Q: The target is a TfoX/Sxy family protein from Paracoccus.

Target sequence: MPIEASFASFVSDQLDGTLTFTTKQMFGCVGLICDAGMFGLTAPSQSLYFRADDGNRQAFLDQHCEQFAYQTSRNGQRIATALNYFMIPATDLEDRELIARWAGLGLESARRSLRKPAQKARPAKTDPVASLWGL

Starting binder: QYSEEELKEEYQELLSLFMNEPYVPEKVINDPKIEKKAAKLADLYIKAKKTGDYDDVFDLYIENEEEMDELIEAIKKVLQ

Folding the sequences together gives this model.
């Protein structure tokens, strides 16, 4: 095992044989991408997040998973924007069965996003300011 | 359906995100090539949010990967 193997490579190893996906460097993060789109991401400090929506959010909240947020500047002020991705417990990173379960939730959420009707005015969690709703 | 000010706010926020920096340097904001590319992506994102086509900025990136990668490369060149 390379001493300096990236965290994204570690995650790929843990999911090997469970699902097929690619990775994409996304300015500070690594996106985990399946044929339904992005289902997870890695962030600095070896944090692994999976995609959530109304159909699975409670599973993450029940385990006190922290929501992914990034900071930007708007009109000279720092703001934080929370996205629909939740960090799995660090203790689960060594357990391939638990990672696979979390990844499955993310995959199902990505697949639900693909099936949304284009005319709907309010699909599940498309509001970029969802952090204002206490998620 | 949106004002020029809304578009500018959106693309400036997108630039901050793509740079992984809360504050975007003036030389990036003021670069005409970057502005054109970022405004185009911001227009798409505003429209996609209204129709519900994208859940978030990662969907924007994945659905517009080539244009996004070109913007990121343009930013890197200005910062080099």
């Amino acid at each position: 095992m390379p001493i300096e193997a990236s965290f994204a490579s570690f995650v790929s190893d843990q999911l090997d044989g469970t699902l097929t996906f690619t990775t994409k460097q996304m300015f500070g993060c690594v996106g985990l991408i399946c044929d339904a789109g992005m289902f997870g991401l890695t962030a600095p400090s070896q944090s692994l997040y999976f995609r959530a929506d109304d159909g699975n959010r409670q599973a993450f909240l029940d385990q006190h998973c922290e929501q992914f947020a990034y900071q930007t500047s708007r009109n000279g002020q720092r703001i934080a924007t929370a996205l629909n991705y939740f960090m799995i417990p660090a203790t689960d990173l060594e357990d391939r069965e638990l990672i696979a379960r979390w990844a499955g939730l993310g995959l199902e959420s990505a697949r639900r996003s693909l099936r949304k009707p284009a005319q709907k005015a309010r699909p599940a969690k498309t509001d970029p300011v969802a952090s204002l709703w206490g998620l | 359906q949106y004002s020029e000010e809304e578009l500018k706010e959106e693309y400036q926020e997108l630039l901050s995100l793509f740079m992984n920096e809360p504050y975007v340097p003036e030389k990036v904001i003021n670069d005409p090539k970057i502005e054109k590319k970022a405004a185009k992506l911001a227009d798409l994102y505003i429209k996609a949010k209204k129709t519900g086509d994208y859940d978030d900025v990662f969907d924007l990136y994945i659905e517009n990967e080539e244009e996004m990668d070109e913007l990121i490369e343009a930013i890197k060149k200005v910062l080099q």

A: All structures and outcomes here come from computation, not from experiment.

Q: The binder's loop residue Asp56 rests against the target's Leu83. How would mutating aspartate 56 to alanine change the predicted interaction?

A: It would weaken it greatly, leaving no reliable pose. Aspartate often caps the start of a helix, so it may be organizing helix 4, which follows directly.

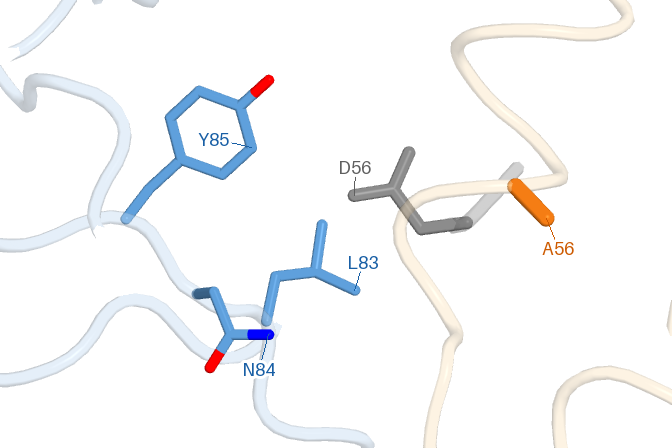
Aspartate 56 to alanine near Leu83 and Tyr85, with the old side chain gray, the new one orange and target residues blue. Dashes in these pictures mark polar contacts in a single prediction; the description keeps to bonds found in a majority of the models.

Q: Phe58, on helix 4, nestles among the target's Met26, Met38, Leu41, Phe68, Leu83 and Tyr85. Would phenylalanine 58 to arginine help or hurt?

A: Hurt badly, with no dependable complex predicted. Burying a charge in this hydrophobic pocket is probably too costly.

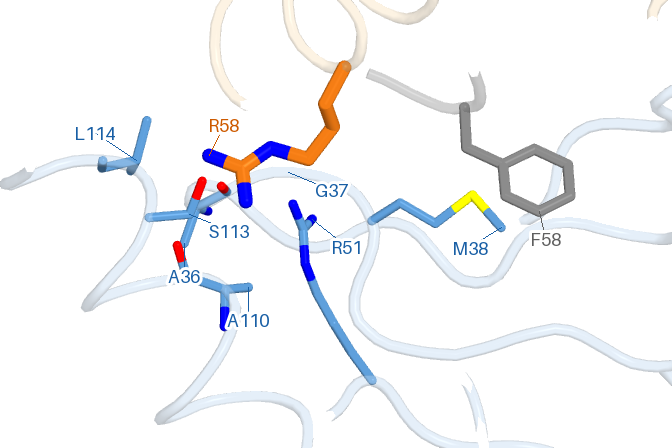
Phenylalanine 58 to arginine, overlaid near the target's Met38 and Arg51.

Q: Tyr23, in a loop, touches the target's Ser73. Tell me plainly whether tyrosine 23 to alanine helps or harms predicted binding.

A: Neither, really. Alanine loses the contact, which suggests it matters little. The starting binder remains the working design.

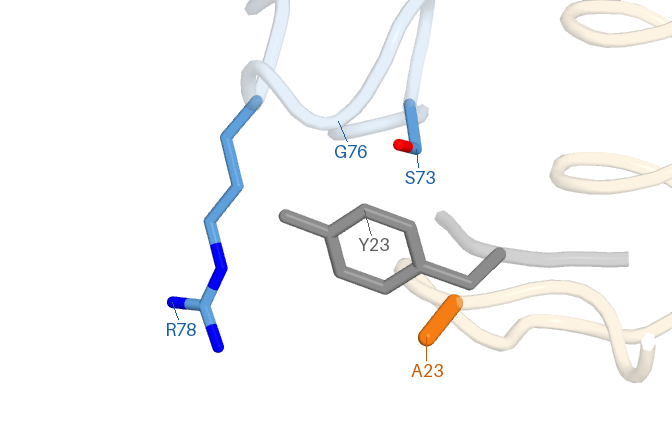
Tyrosine 23 to alanine near the target's Ser73 and Arg78.

Q: Glu65 and Asp69, on helix 5, form salt bridges with the target's Lys24. After glutamate 65 to proline and aspartate 69 to alanine, how well does this binder bind?

A: Probably far less well, as the model finds no convincing pose. Lys24 loses its acidic partners and proline may distort the helix, but these effects can't be separated.

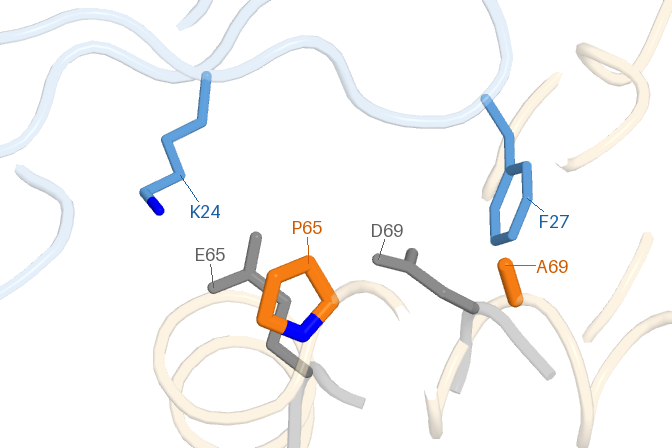
Glutamate 65 to proline and aspartate 69 to alanine near the target's Lys24.

Q: Ser16, on helix 1, touches the target's Thr72 and hydrogen-bonds to its Ser73 backbone; Ile46, on helix 3, has no lasting target contact. What would serine 16 to glutamine with isoleucine 46 to leucine do?

A: They would strengthen predicted binding, and both enter the working design. Gln16 keeps serine's contacts and also packs against Ser73, while Leu46 stays off the interface. Elsewhere, Glu13 loses the target's Thr81, Tyr23 its Ser73, and Phe58 its Tyr85. Glutamine's reach may help, though neither mutation can be credited alone.

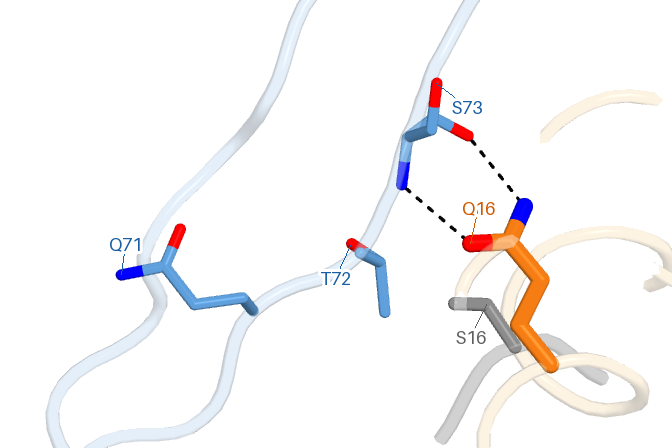
Serine 16 to glutamine near the target's Thr72 and Ser73.

Q: Met19, on helix 1, makes no consistent target contact. Would methionine 19 to serine help or hurt?

A: Hurt severely, in that no trustworthy pose is predicted. The contacts don't explain this; perhaps methionine supports the binder's fold.

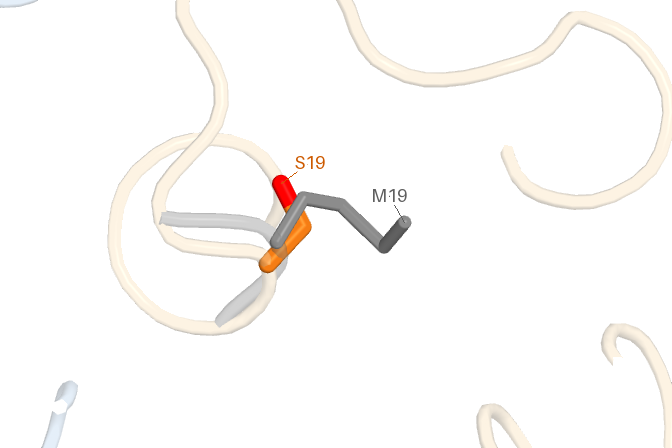
Methionine 19 to serine, with no target residue close enough to show.

Q: Tyr61, on helix 4, lies against the target's Lys24, Met26 and Phe27. Does tyrosine 61 to leucine help or harm?

A: It harms predicted binding greatly. Leucine makes no stable contact and the binder shifts, pulling Leu17 and Val57 off the target's Phe27, and Asp56 off its Leu83. Leucine probably can't span the surface that tyrosine covers.

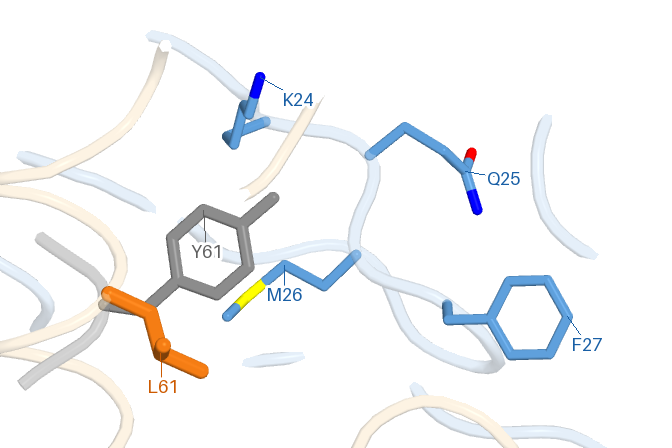
Tyrosine 61 to leucine near the target's Lys24, Met26 and Phe27.

Q: Back to Asp56, which touches the target's Leu83. After aspartate 56 to leucine, how well does the binder bind?

A: Far less well, by prediction. Leu56 finds no lasting contact and the pose moves. Tyr45 and Asp55 gain hydrogen bonds to the target's Tyr70 and Asn84 backbone respectively, but Ile62 leaves its Met38. As with alanine, the loss of aspartate's structural role may be responsible.

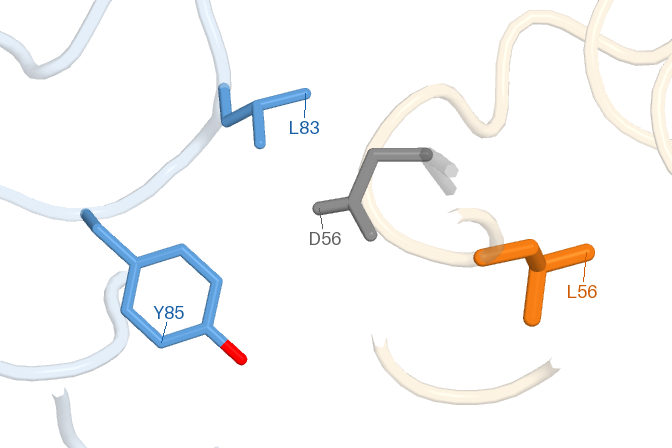
Aspartate 56 to leucine near the target's Leu83 and Tyr85.

Q: Tyr61 covers the target's Lys24, Met26 and Phe27, and Glu65 pairs with Lys24. How would tyrosine 61 to phenylalanine with glutamate 65 to methionine change the interaction?

A: They are predicted to weaken it. Phe61 keeps only Met26, and Met65 gives up the salt bridge and merely grazes the target's Ile33. Val57 loses Phe27, though Phe58 regains Tyr85. The missing hydroxyl, the missing charge or both could matter.

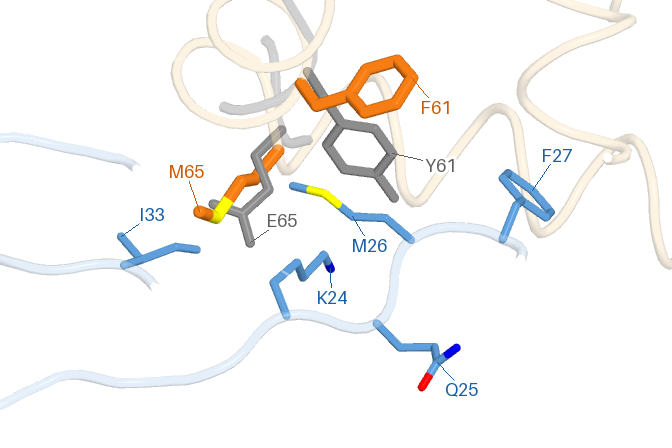
Tyrosine 61 to phenylalanine and glutamate 65 to methionine near the target's Lys24, Met26 and Ile33.

Q: The backbone of Thr51, on helix 3, hydrogen-bonds to the target's Lys120. Would threonine 51 to isoleucine help or hurt?

A: Help, according to the prediction, so it joins the working design. Ile51 has no regular target contact, although the binder's Pro22 now meets the target's Thr72. The contacts offer no clear explanation.

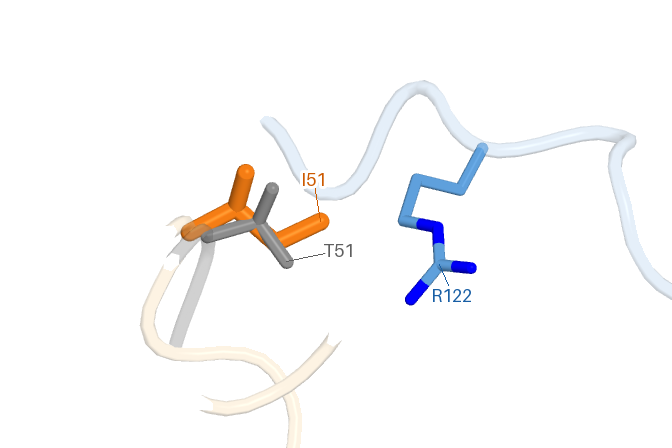
Threonine 51 to isoleucine near the target's Arg122.

Q: Phe18, on helix 1, leans on the target's Phe27. Tell me plainly whether phenylalanine 18 to leucine helps or harms.

A: It helps predicted binding and is carried forward. Leucine still meets Phe27, and Leu17 picks up the target's Thr72 as Pro22 lets go of it. The smaller hydrophobic side chain may let helix 1 settle more snugly.

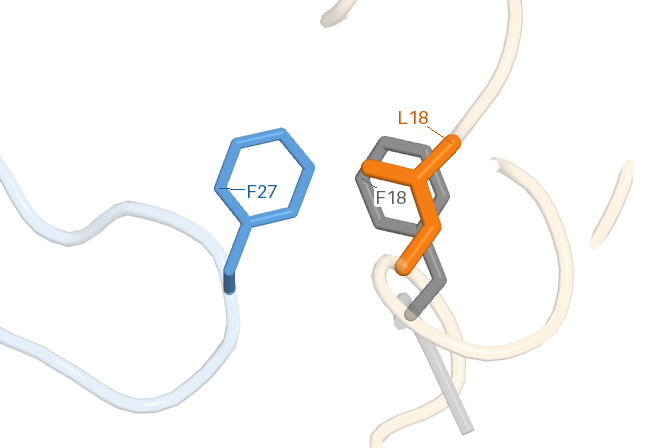
Phenylalanine 18 to leucine near the target's Phe27.

Q: Gln12, on helix 1, doesn't steadily touch the target. After glutamine 12 to glutamate, how is the binder expected to bind?

A: Probably about as well as before. The new charge finds no partner either, and the working design keeps glutamine.

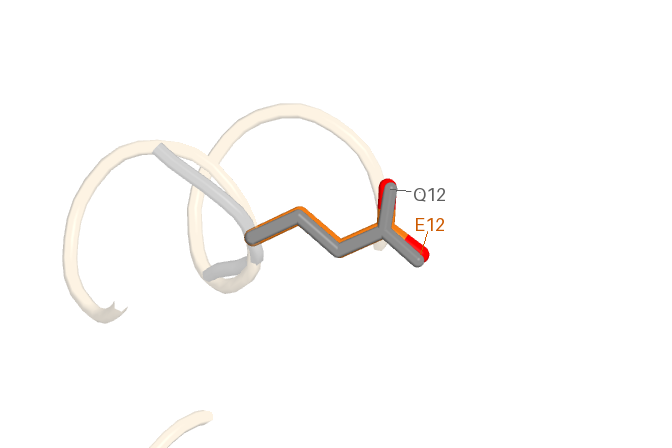
Glutamine 12 to glutamate, with no target residue in range.

Q: Asn64, in the loop between helices 4 and 5, has no persistent target contact. How would asparagine 64 to tyrosine change the interaction?

A: It would weaken it sharply, with no credible pose predicted. Contacts give no reason, but asparagine often suits turns, and this one links helices that both meet the target.

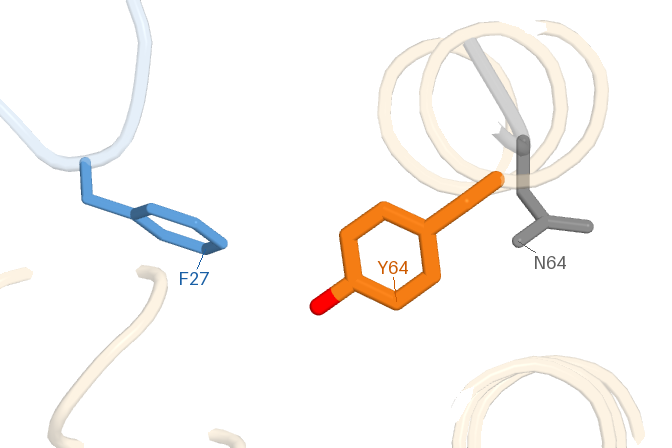
Asparagine 64 to tyrosine, overlaid near the target's Phe27.

Q: Val57, on helix 4, sits against the target's Phe27. Would valine 57 to glutamate help or hurt?

A: Hurt a great deal, the prediction says. Glu57 hydrogen-bonds to the target's Tyr70 and Asp59 pairs with its Arg51, but the binder shifts. Glu9, Glu10 and Glu13 lose bonds to the target's Asn75, Arg74 and Thr72, respectively. A charge seems ill suited to the surface around Phe27.

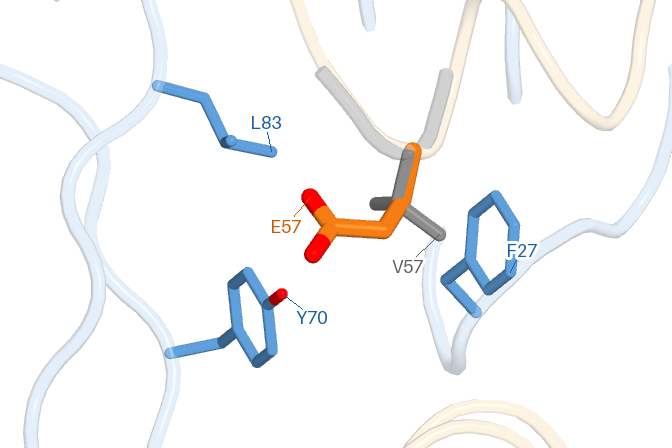
Valine 57 to glutamate near the target's Phe27 and Tyr70.

Q: Glu9, on helix 1, forms a salt bridge with the target's Arg74 and a hydrogen bond with its Asn75. Does glutamate 9 to aspartate help or harm predicted binding?

A: Neither, really, so glutamate stays. Aspartate loses Asn75 but packs against Arg74 and keeps the salt bridge, suggesting that charge counts more than length here.

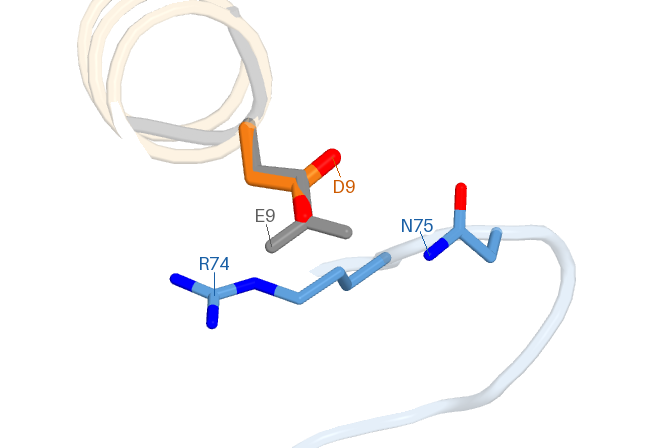
Glutamate 9 to aspartate near the target's Arg74 and Asn75.

Q: Pro22, in a loop, only brushes the target's Ser73 and Arg78. After proline 22 to lysine, how well does the binder bind?

A: Probably about as well, by prediction, and proline stays. Lysine lies against Arg78, where added packing may be offset by repulsion between like charges.

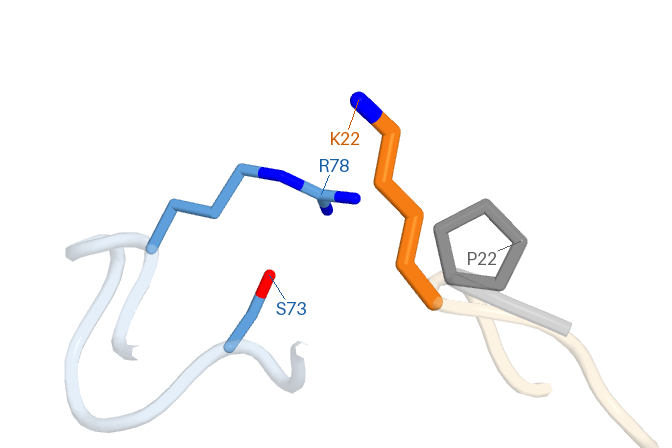
Proline 22 to lysine near the target's Ser73 and Arg78.

Q: Pro22 skims the target's Ser73 and Arg78, while Ile51 has no firm contact. How would proline 22 to isoleucine with isoleucine 51 back to threonine change the predicted interaction?

A: They likely wouldn't change it, and neither is kept. Ile22 packs against the target's Thr72 and Arg78, while Thr51 stays clear. The new packing might offset undoing the earlier gain at 51, but this variant can't establish that.

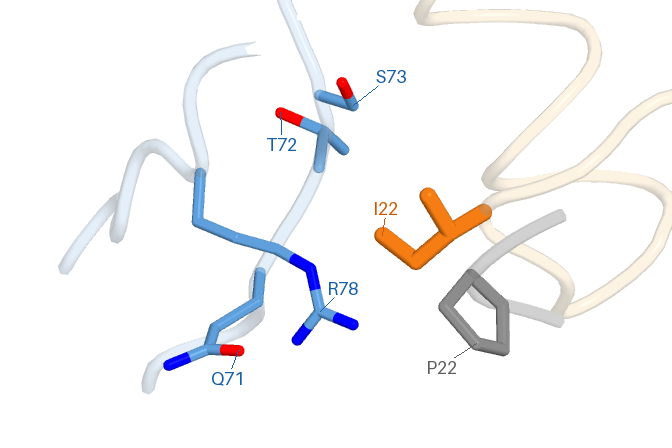
Proline 22 to isoleucine near the target's Thr72 and Arg78.

Q: Which design is best overall?

A: The working design carrying serine 16 to glutamine, phenylalanine 18 to leucine, isoleucine 46 to leucine and threonine 51 to isoleucine. It is predicted to bind far better than the start, with a confidently modelled interface.

Final binder: QYSEEELKEEYQELLQLLMNEPYVPEKVINDPKIEKKAAKLADLYLKAKKIGDYDDVFDLYIENEEEMDELIEAIKKVLQ

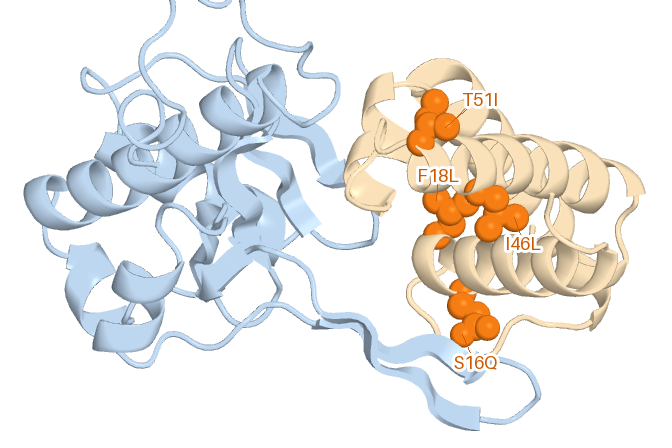
The final complex, with the target pale blue, the binder pale orange and the changed side chains as orange spheres.

Q: What does this target want from a binder?

A: The predictions favor a hydrophobic center. The binder's Phe58 fills the pocket around the target's Met26, Met38, Leu41, Phe68 and Leu83, with Ile62 alongside. Tyr61 spans the target's Lys24, Met26 and Phe27, while Leu14, Leu17, Leu18 and Val57 gather around that same Phe27.

Around the edges, they favor acids facing the target's basic residues: binder positions 9, 10 and 13 toward Arg74, 55 toward Arg51, and 65 and 69 toward Lys24. Gln16 bonds to the target's Ser73 backbone and comes paired with Leu46, while Ile51 is favored without steady contact. Positions 12, 22 and 23 appear tolerant.

The predictions argue against charges at 57 or 58, leucine at 61, and stripping the acids from helix 5. They also favor keeping Met19, Asp56 and Asn64, which touch the target little or not at all but may hold the binder in shape.